A phenylalanine on one of the target's helices offered a binder a broad nonpolar face, with a valine and a leucine close by and arginines around the rim. The target was a UspA domain-containing protein from Desulfarculaceae, possibly one domain of it, and the binder was a helical minibinder of 63 residues. Every structure here was a prediction, and every statement about binding was inferred from those predictions rather than measured.

Target sequence: MIAYKNILYCTDFSEDAEIALHHAVDLARRHGAKLHILHCPHSTMRYMPTETDEGAEPGDVTYASPELLAKITEDLKARYAAKVEGIDVVWVVLAGTPFVEILRYVRENDVDLVVMGMEGASVREDTHYGSTVEQVAKRCPCHVMAIRNPERTYTL

Starting binder: KMRIEDIKKSDDYEWILEAFIQEVGKELAEEVAEKFLKWLEENGLEPTFDNYSEYFKKWLANQ

Predicted structure:
């Protein structure tokens, strides 16, 4: 029998992530697993001097201050606390590039299942926020469950 | 002693480039990643998943 012990749920508050929460919660309860709830707040790249300074420029990279991270953590708890009642939860907010921080967390915390949404929140210009699940699934040392809205159709 | 050409041949280059795509977009990612890798080489630093975020932050602070 498969017995998960450490389930990591990653959220960017997208529709697919909210659907994925239900799967993560159900599995955590069935297995008596610790549920790690992770959010990696978006950052923007610091403006970098280049020889081309036309209108399309890198954004500033601003990592959230400790005070902002604490606020985001409290908001995360407020959002999900009622939905995870009775579960042993670890609340995790990490500044950085999401798939890098997710993969590092998985290795450091003996995560044996990652649950996340297939499509992320709306992105600026095709920055491919949906690629986080691809990069995690490609490189993750444990099982990855990618959850999608079943009503969404895909173009081949 | 780490060399930029050795990293570029490794599997590490692929995920590092993807990290820069997510930070600055496809159009700038290769150029900006190259600057970061050159800084690592100049400082004798070798990137891993465990230290990438630390080195990235140090690099930005020294711009």
């Amino acid at each position: 029998m498969i017995a998960y012990k450490n389930i990591l749920y990653c959220t960017d508050f997208s529709e697919d992530a909210e659907i994925a929460l239900h799967h993560a919660v159900d599995l955590a309860r069935r297995h008596g697993a610790k549920l790690h709830i992770l959010h990696c707040p978006h950052s923007t790249m610091r403006y970098m001097p280049t020889e081309t300074d036309e209108g399309a420029e890198p954004g500033d990279v601003t990592y959230a201050s400790p005070e902002l991270l604490a606020k985001i953590t409290e908001d995360l708890k407020a959002r999900y606390a009622a939905k995870v009642e009775g579960i042993d939860v670890v609340w995790v907010v990490l500044a950085g590039t999401p798939f890098v921080e997710i993969l590092r967390y998985v290795r450091e915390n003996d995560v044996d299942l990652v649950v996340m949404g297939m499509e992320g929140a709306s992105v600026r210009e095709d920055t491919h926020y949906g690629s986080t699940v691809e990069q995690v699934a490609k490189r993750c040392p444990c099982h990855v469950m990618a959850i999608r809205n079943p009503e969404r159709t895909y173009t081949l | 002693k780490m060399r930029i050409e050795d990293i570029k041949k490794s599997d590490d280059y692929e995920w590092i480039l993807e990290a820069f795509i997510q930070e600055v977009g496809k159009e700038l990612a290769e150029e900006v990643a190259e600057k970061f890798l050159k800084w690592l080489e100049e400082n004798g630093l070798e990137p891993t998943f465990d230290n990438y975020s630390e080195y990235f932050k140090k690099w930005l602070a020294n711009q």

That phenylalanine was the target's F99. In the starting model, the binder's second helix surrounded it with W15, E18, A19 and Q22, while the fourth helix lay against the target's V100 and L103. Each round was compared with the working design, the best one found up to that point.

Round 1 changed the binder's E to D at position 14 and S to E at position 53. E14 had formed salt bridges with the target's K138 and R139, and S53 had hydrogen-bonded to the target's E101. Computed binding went down, and the pair was dropped. The variant could not be placed reliably on the target. A glutamate at 53 might have repelled E101, but the two mutations could not be judged separately.

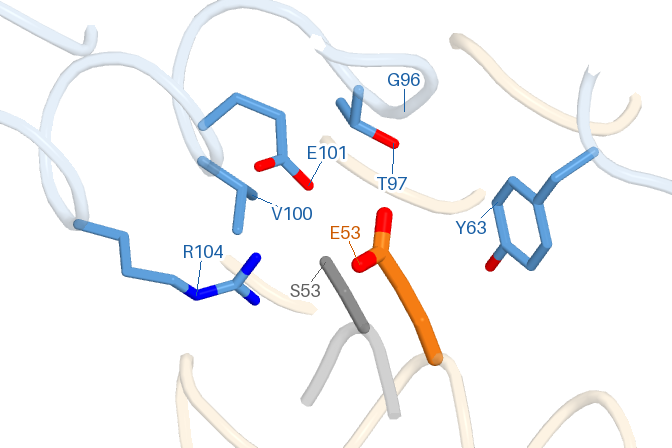
S to E at position 53, with the old side chain gray, the new one orange and target residues, including E101 and R104, blue. Only one of the repeated predictions is pictured each time, with dashes for its possible hydrogen bonds; the discussion ignores those that don't recur across predictions.

Round 2 changed F to I at position 49, where the ring had rested on the target's V100 and L103. Predicted binding was stronger, and this became the working design. The isoleucine touched the target's L103 and R104, and the binder's D50 no longer sat near the like charge of the target's E108. A compact hydrophobic side chain probably let the fourth helix settle more comfortably.

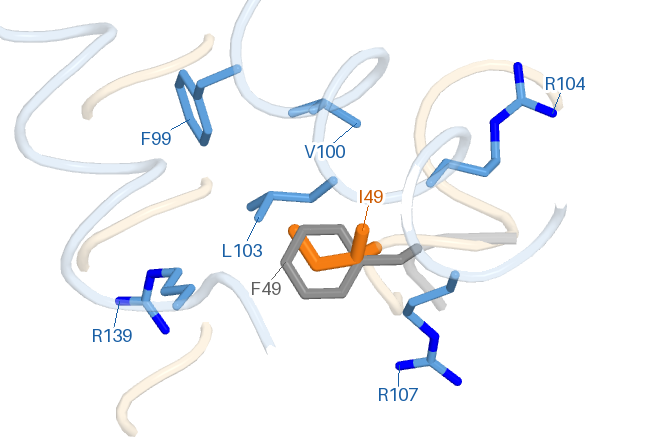
F to I at position 49, with target V100, L103, R104 and R107.

Round 3 changed S to V at position 53, removing the hydroxyl that bonded to the target's E101. The modelled interface deteriorated sharply, so serine stayed. No dependable binding arrangement emerged. Valine cannot hydrogen-bond through its side chain and is less comfortable in a helix than most nonpolar residues, either of which may have mattered in this background.

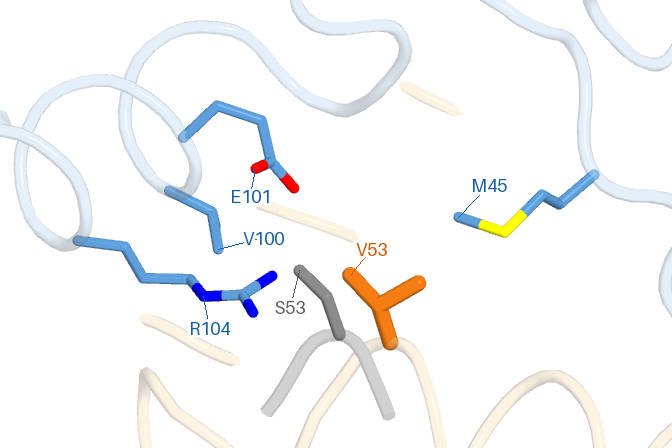
S to V at position 53, with target V100, E101 and R104.

Round 4 combined E to D at position 14 with L to M at position 37. E14 had paired with the target's K138 and R139, while L37, on the third helix, had no lasting contact with the target. The combination was predicted to impair binding and was set aside. D14 kept both salt bridges and M37 stayed out of the interface, so the contacts did not explain the decline.

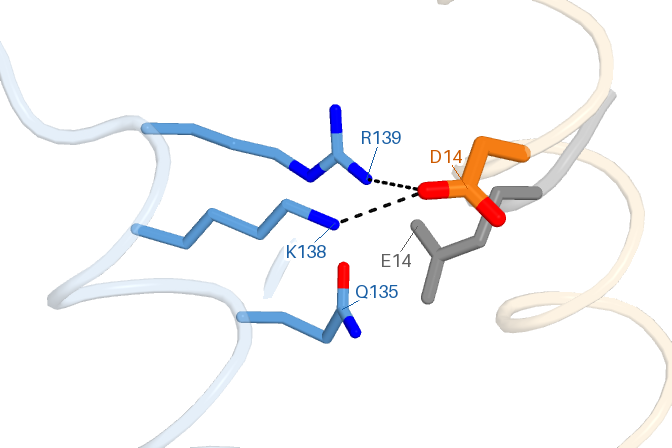
E to D at position 14, with target Q135, K138 and R139.

Round 5 paired E to D at position 14 with S to V at position 53, altering the partners of the target's K138 and R139 and of its E101. Computed binding fell steeply, and neither was kept. The binder's placement was uncertain, as it had been with the valine alone, so the aspartate was not needed to explain the loss.

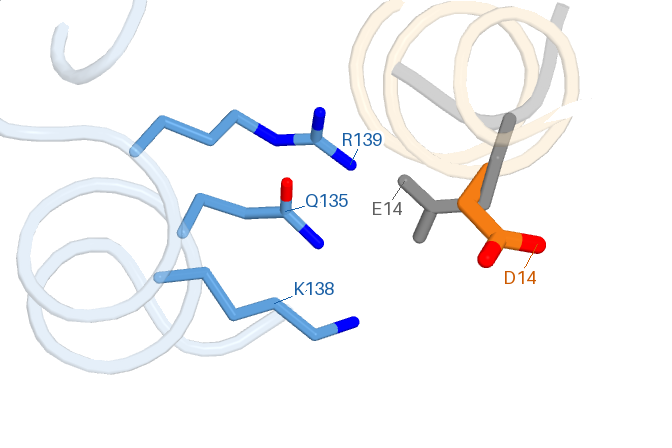
E to D at position 14, beside target Q135, K138 and R139.

Round 6 changed V to R at position 24 and K to R at position 26. V24 had leaned on the target's M48, and K26 had just grazed its T127. Predicted binding was much weaker, and the working design stood. With no trustworthy complex to inspect, one could only suspect that a long, charged arginine suited the methionine poorly.

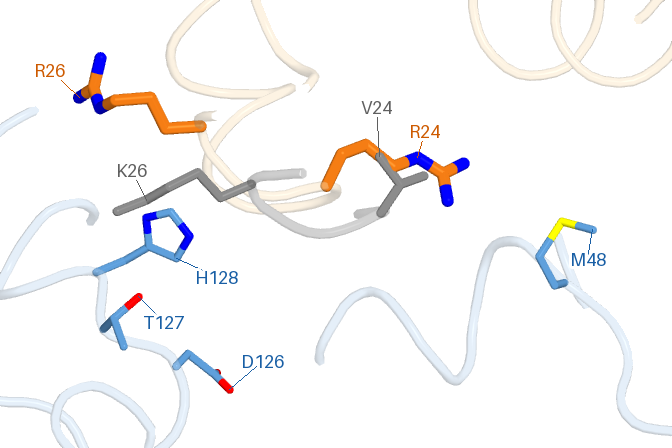
V to R at position 24 and K to R at position 26, with target M48, D126, T127 and H128.

Round 7 changed E to I at position 18 and I to V at position 49. E18 had lain against the target's F99 and Q135 and hydrogen-bonded to its S131, while I49 had touched its L103 and R104. The mutations were predicted to impair binding severely and were discarded. The model found no convincing placement. Isoleucine lacks glutamate's polar tip and valine has less reach than isoleucine, so either could have contributed.

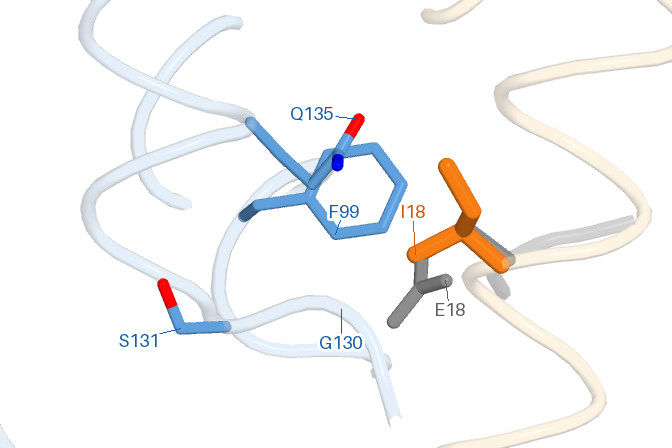
E to I at position 18, with target F99, S131 and Q135.

Round 8 changed K to M at position 35, a third-helix residue with no consistent target contact. Computed binding dropped a long way, and lysine was retained. The docking became unreliable, which the contacts could not account for. Losing a surface charge may have affected the binder itself.

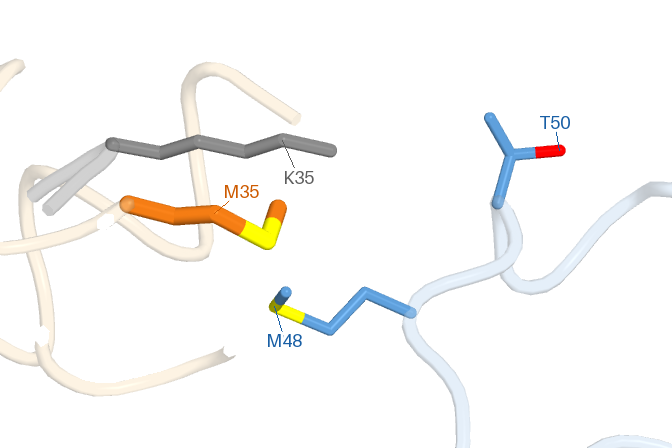
K to M at position 35, with target M48 and T50.

Round 9 changed E to S at position 23 and K to W at position 57. E23 had hydrogen-bonded to the target's T44 and T97, and K57 had rested against its Y63. The modelled interface deteriorated badly, and the pair was rejected. No clear binding mode remained. Serine was probably too short to span both threonines, although the bulky tryptophan could also have been responsible.

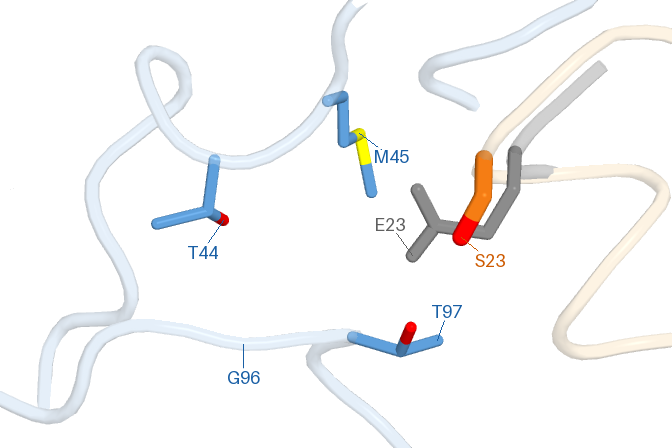
E to S at position 23, with target T44, M45, G96 and T97.

Round 10 changed D to F at position 11 and Y to V at position 52. D11 had only brushed the target's R139, while Y52 had covered its V100. Predicted binding weakened greatly, so both original residues stayed. The variant had no well-defined position on the target. Valine may have left V100 uncovered, and phenylalanine removed a negative charge near an arginine.

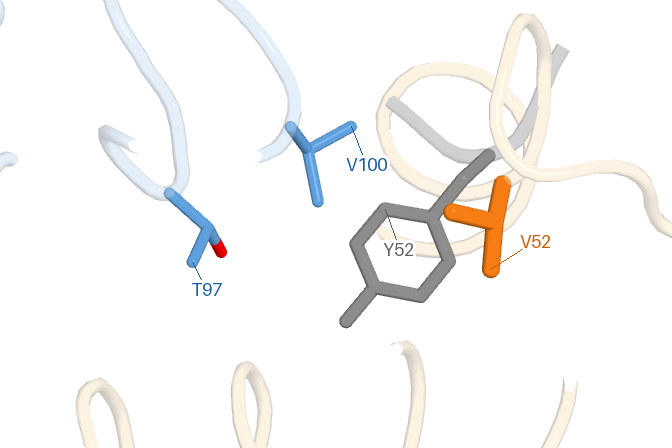
Y to V at position 52, with the variant laid onto the earlier design's pose beside target T97 and V100.

Round 11 changed E to D at position 14 and I to R at position 21. E14 had bridged to the target's K138 and R139, and I21 had made no regular target contact. Computed binding rose substantially, and both mutations entered the working design.

D14 kept the salt bridge to R139 and exchanged K138 for a hydrogen bond to the target's Q135. The binder's D11 gained a backbone hydrogen bond to R139, and its E23 nestled against the target's T97 and bonded to that residue's backbone. R21 itself stayed clear of the interface. The second helix seemed to have reseated, trading some nonpolar contact for polar bonds. Since D14 had appeared in unfavorable pairs and R21 was never tried alone, the credit belonged to the combination.

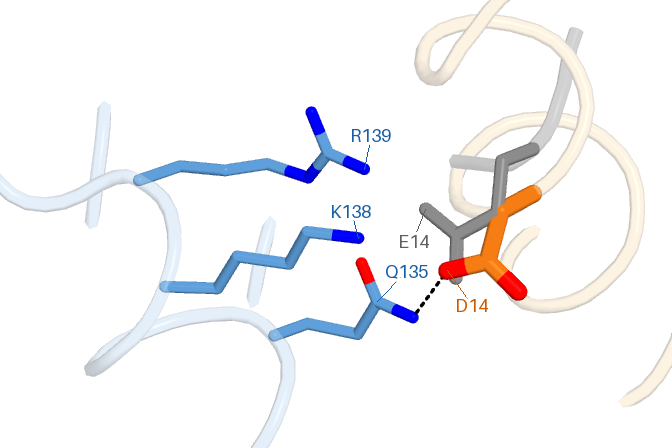
E to D at position 14, shown with target Q135, K138 and R139.

Round 12 changed R to T at position 3 and S to V at position 53. R3 lay in a loop without persistent target contacts, and S53 now hydrogen-bonded to the target's R104. Predicted binding was far weaker, and neither mutation was adopted. The complex could not be modelled with confidence. Losing the hydroxyl was a possible cause, though the threonine's part was unknown.

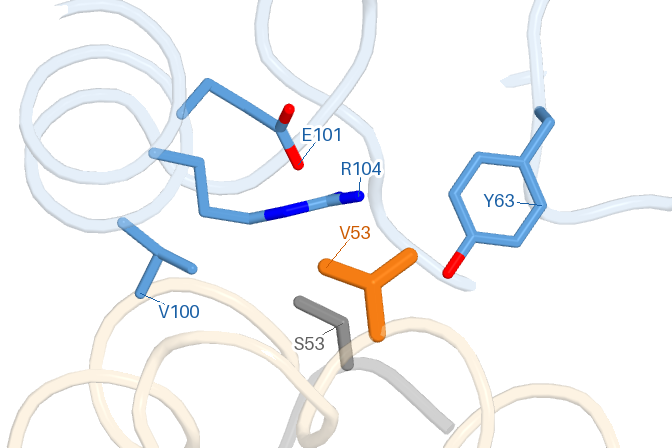
S to V at position 53, with target Y63, V100, E101 and R104.

Round 13 changed E to G at position 27, which had not engaged the target, and S to V at position 53, the partner of the target's R104. Computed binding was essentially unchanged, so the working design was kept. V53 lay against R104, while the backbone hydrogen bonds from the binder's D11 and I49 disappeared. The serine was therefore not indispensable, but the contacts did not reveal why valine was tolerated alongside G27.

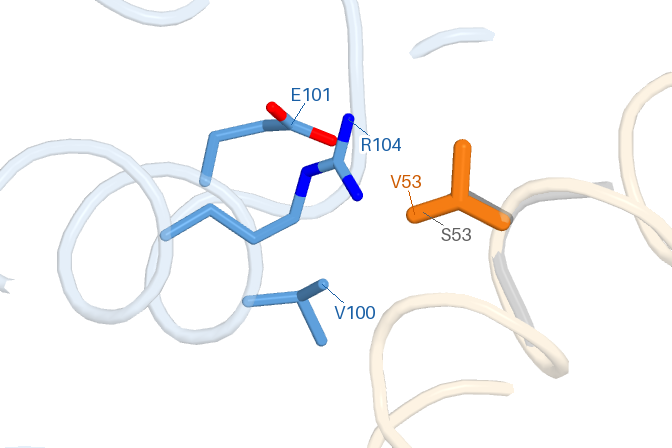
S to V at position 53, beside target V100, E101 and R104.

Round 14 changed K to S at position 26, where the lysine by then had no stable target contact. This was predicted to impair binding greatly, and it was not carried forward. S26 gained a hydrogen bond to the backbone of the target's D126. However, three links gained in round 11 were lost: the binder's D11 to R139, D14 to Q135 and E23 to the T97 backbone. The new bond apparently came at the expense of the helix's seating.

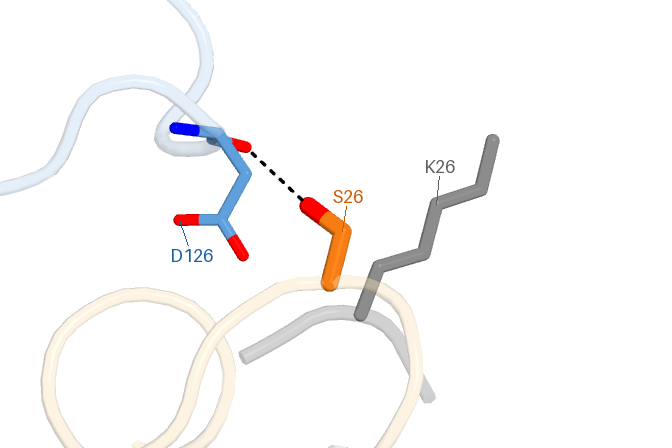
K to S at position 26, with target D126.

Round 15 combined D to E at position 6 with K to S at position 26, neither of which had held on to the target. Again computed binding went far down, and the variant was dropped. E6 made no lasting contact, S26 reached the target's D126 backbone, and the same links vanished. The serine alone seemed sufficient to explain this.

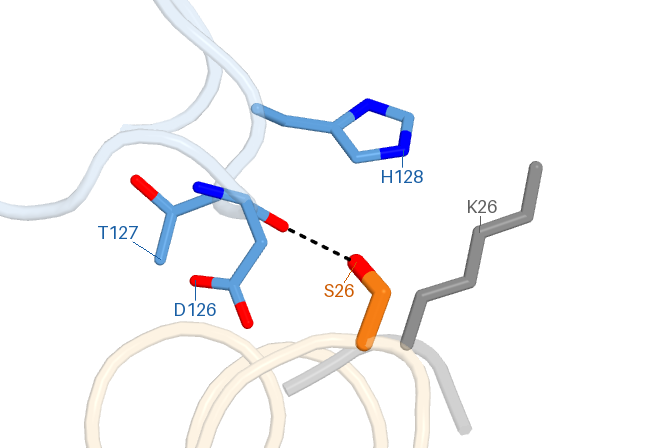
K to S at position 26, with target D126, T127 and H128.

Round 16 changed K to G at position 1, a loop residue away from the interface. The modelled interface deteriorated, and lysine stayed. The glycine did not engage the target either, yet the binder's D14 lost its bond to Q135 and E23 its bond to the T97 backbone. Those losses fitted the decline, but how the chain's end caused them was unclear.

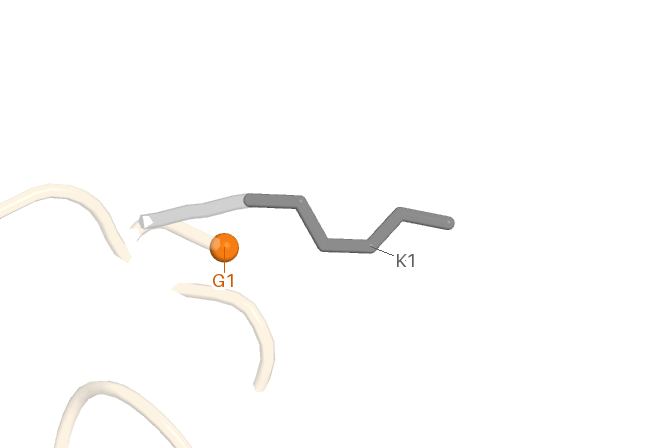
K to G at position 1, with the old binder laid onto the new pose and no target residue close enough to draw.

Round 17 changed K to R at position 38, another residue without sustained target contact. Predicted binding held about level, and the mutation was not adopted. The arginine also stayed off the target, as might be expected of a swap that preserved charge outside the interface.

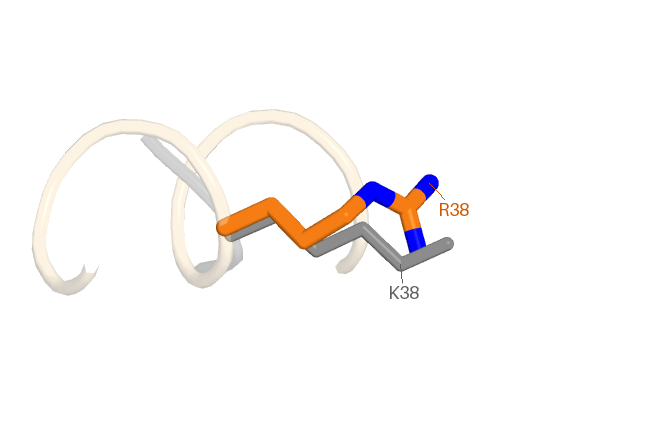
K to R at position 38, with no target residue close enough to draw.

Round 18 changed D to Q at position 50 and L to S at position 60. D50 had formed salt bridges with the target's R104 and R107, and L60 had rested on its S43. Computed binding fell heavily, and both were rejected. The binder shifted, leaving Q50 only skimming the target's R104 and E108, and S60 its V61 and Y63. The binder's I49 and S53 also lost their hydrogen bonds to R104. Removing a charge and a nonpolar contact together probably loosened the fourth helix.

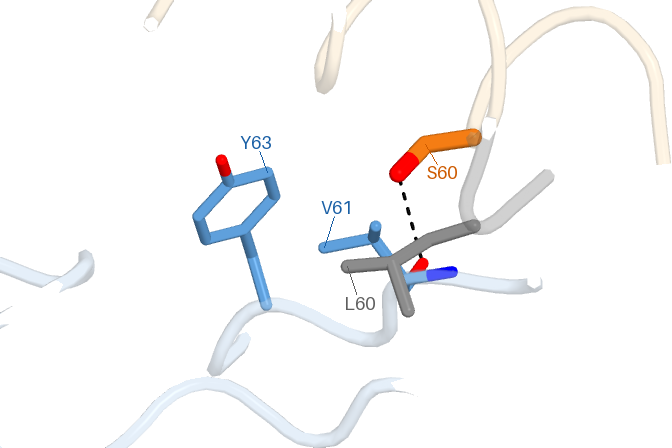
L to S at position 60, with the old binder laid onto the new pose beside target V61 and Y63.

The best design overall came from round 11 and carried F to I at position 49, E to D at position 14 and I to R at position 21. Its interface was modelled confidently, and its predicted binding was far stronger than the starting binder's.

Final binder: KMRIEDIKKSDDYDWILEAFRQEVGKELAEEVAEKFLKWLEENGLEPTIDNYSEYFKKWLANQ

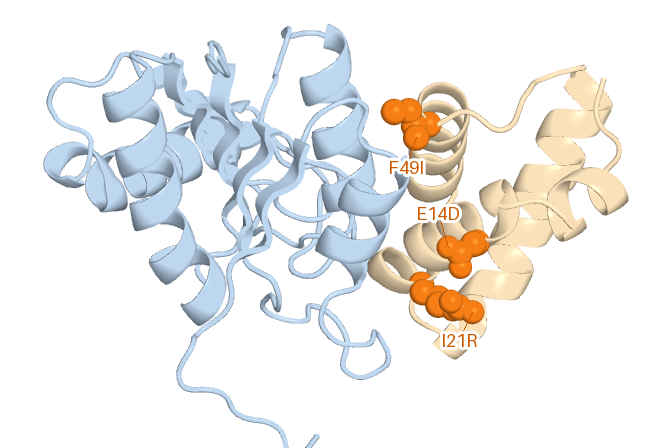
The whole final complex, with the target pale blue, the binder pale orange and the side chains that differ from the start as orange spheres.

The predictions favored a nonpolar center held in place by polar bonds. The binder's W15, E18, A19 and Q22 enclosed the target's F99. Isoleucine at binder position 49 suited the target's V100, L103 and R104 better than phenylalanine, the only gain traced to a single mutation. The aromatic Y52 covered the target's V100 and bonded to its T97, while F56 and L60 lay against its S43 loop.

Around that center, the favored design supplied acids: D14, introduced together with R21, for the target's Q135 and R139; D50 for its R104 and R107; and the longer E23 for its S43, T44 and T97. At binder position 53, a small hydroxyl beside the target's R104 was the safest choice tried.

The predictions argued against serine at binder position 26, methionine at 35, glycine at 1 and, in most backgrounds, valine at 53, so even residues outside the interface needed care. Shrinking the side chains at 23, 52 or 60, removing the acid at 18 or 50, and placing a charge at 24 or 53 also looked risky, although those mutations were tested only in pairs.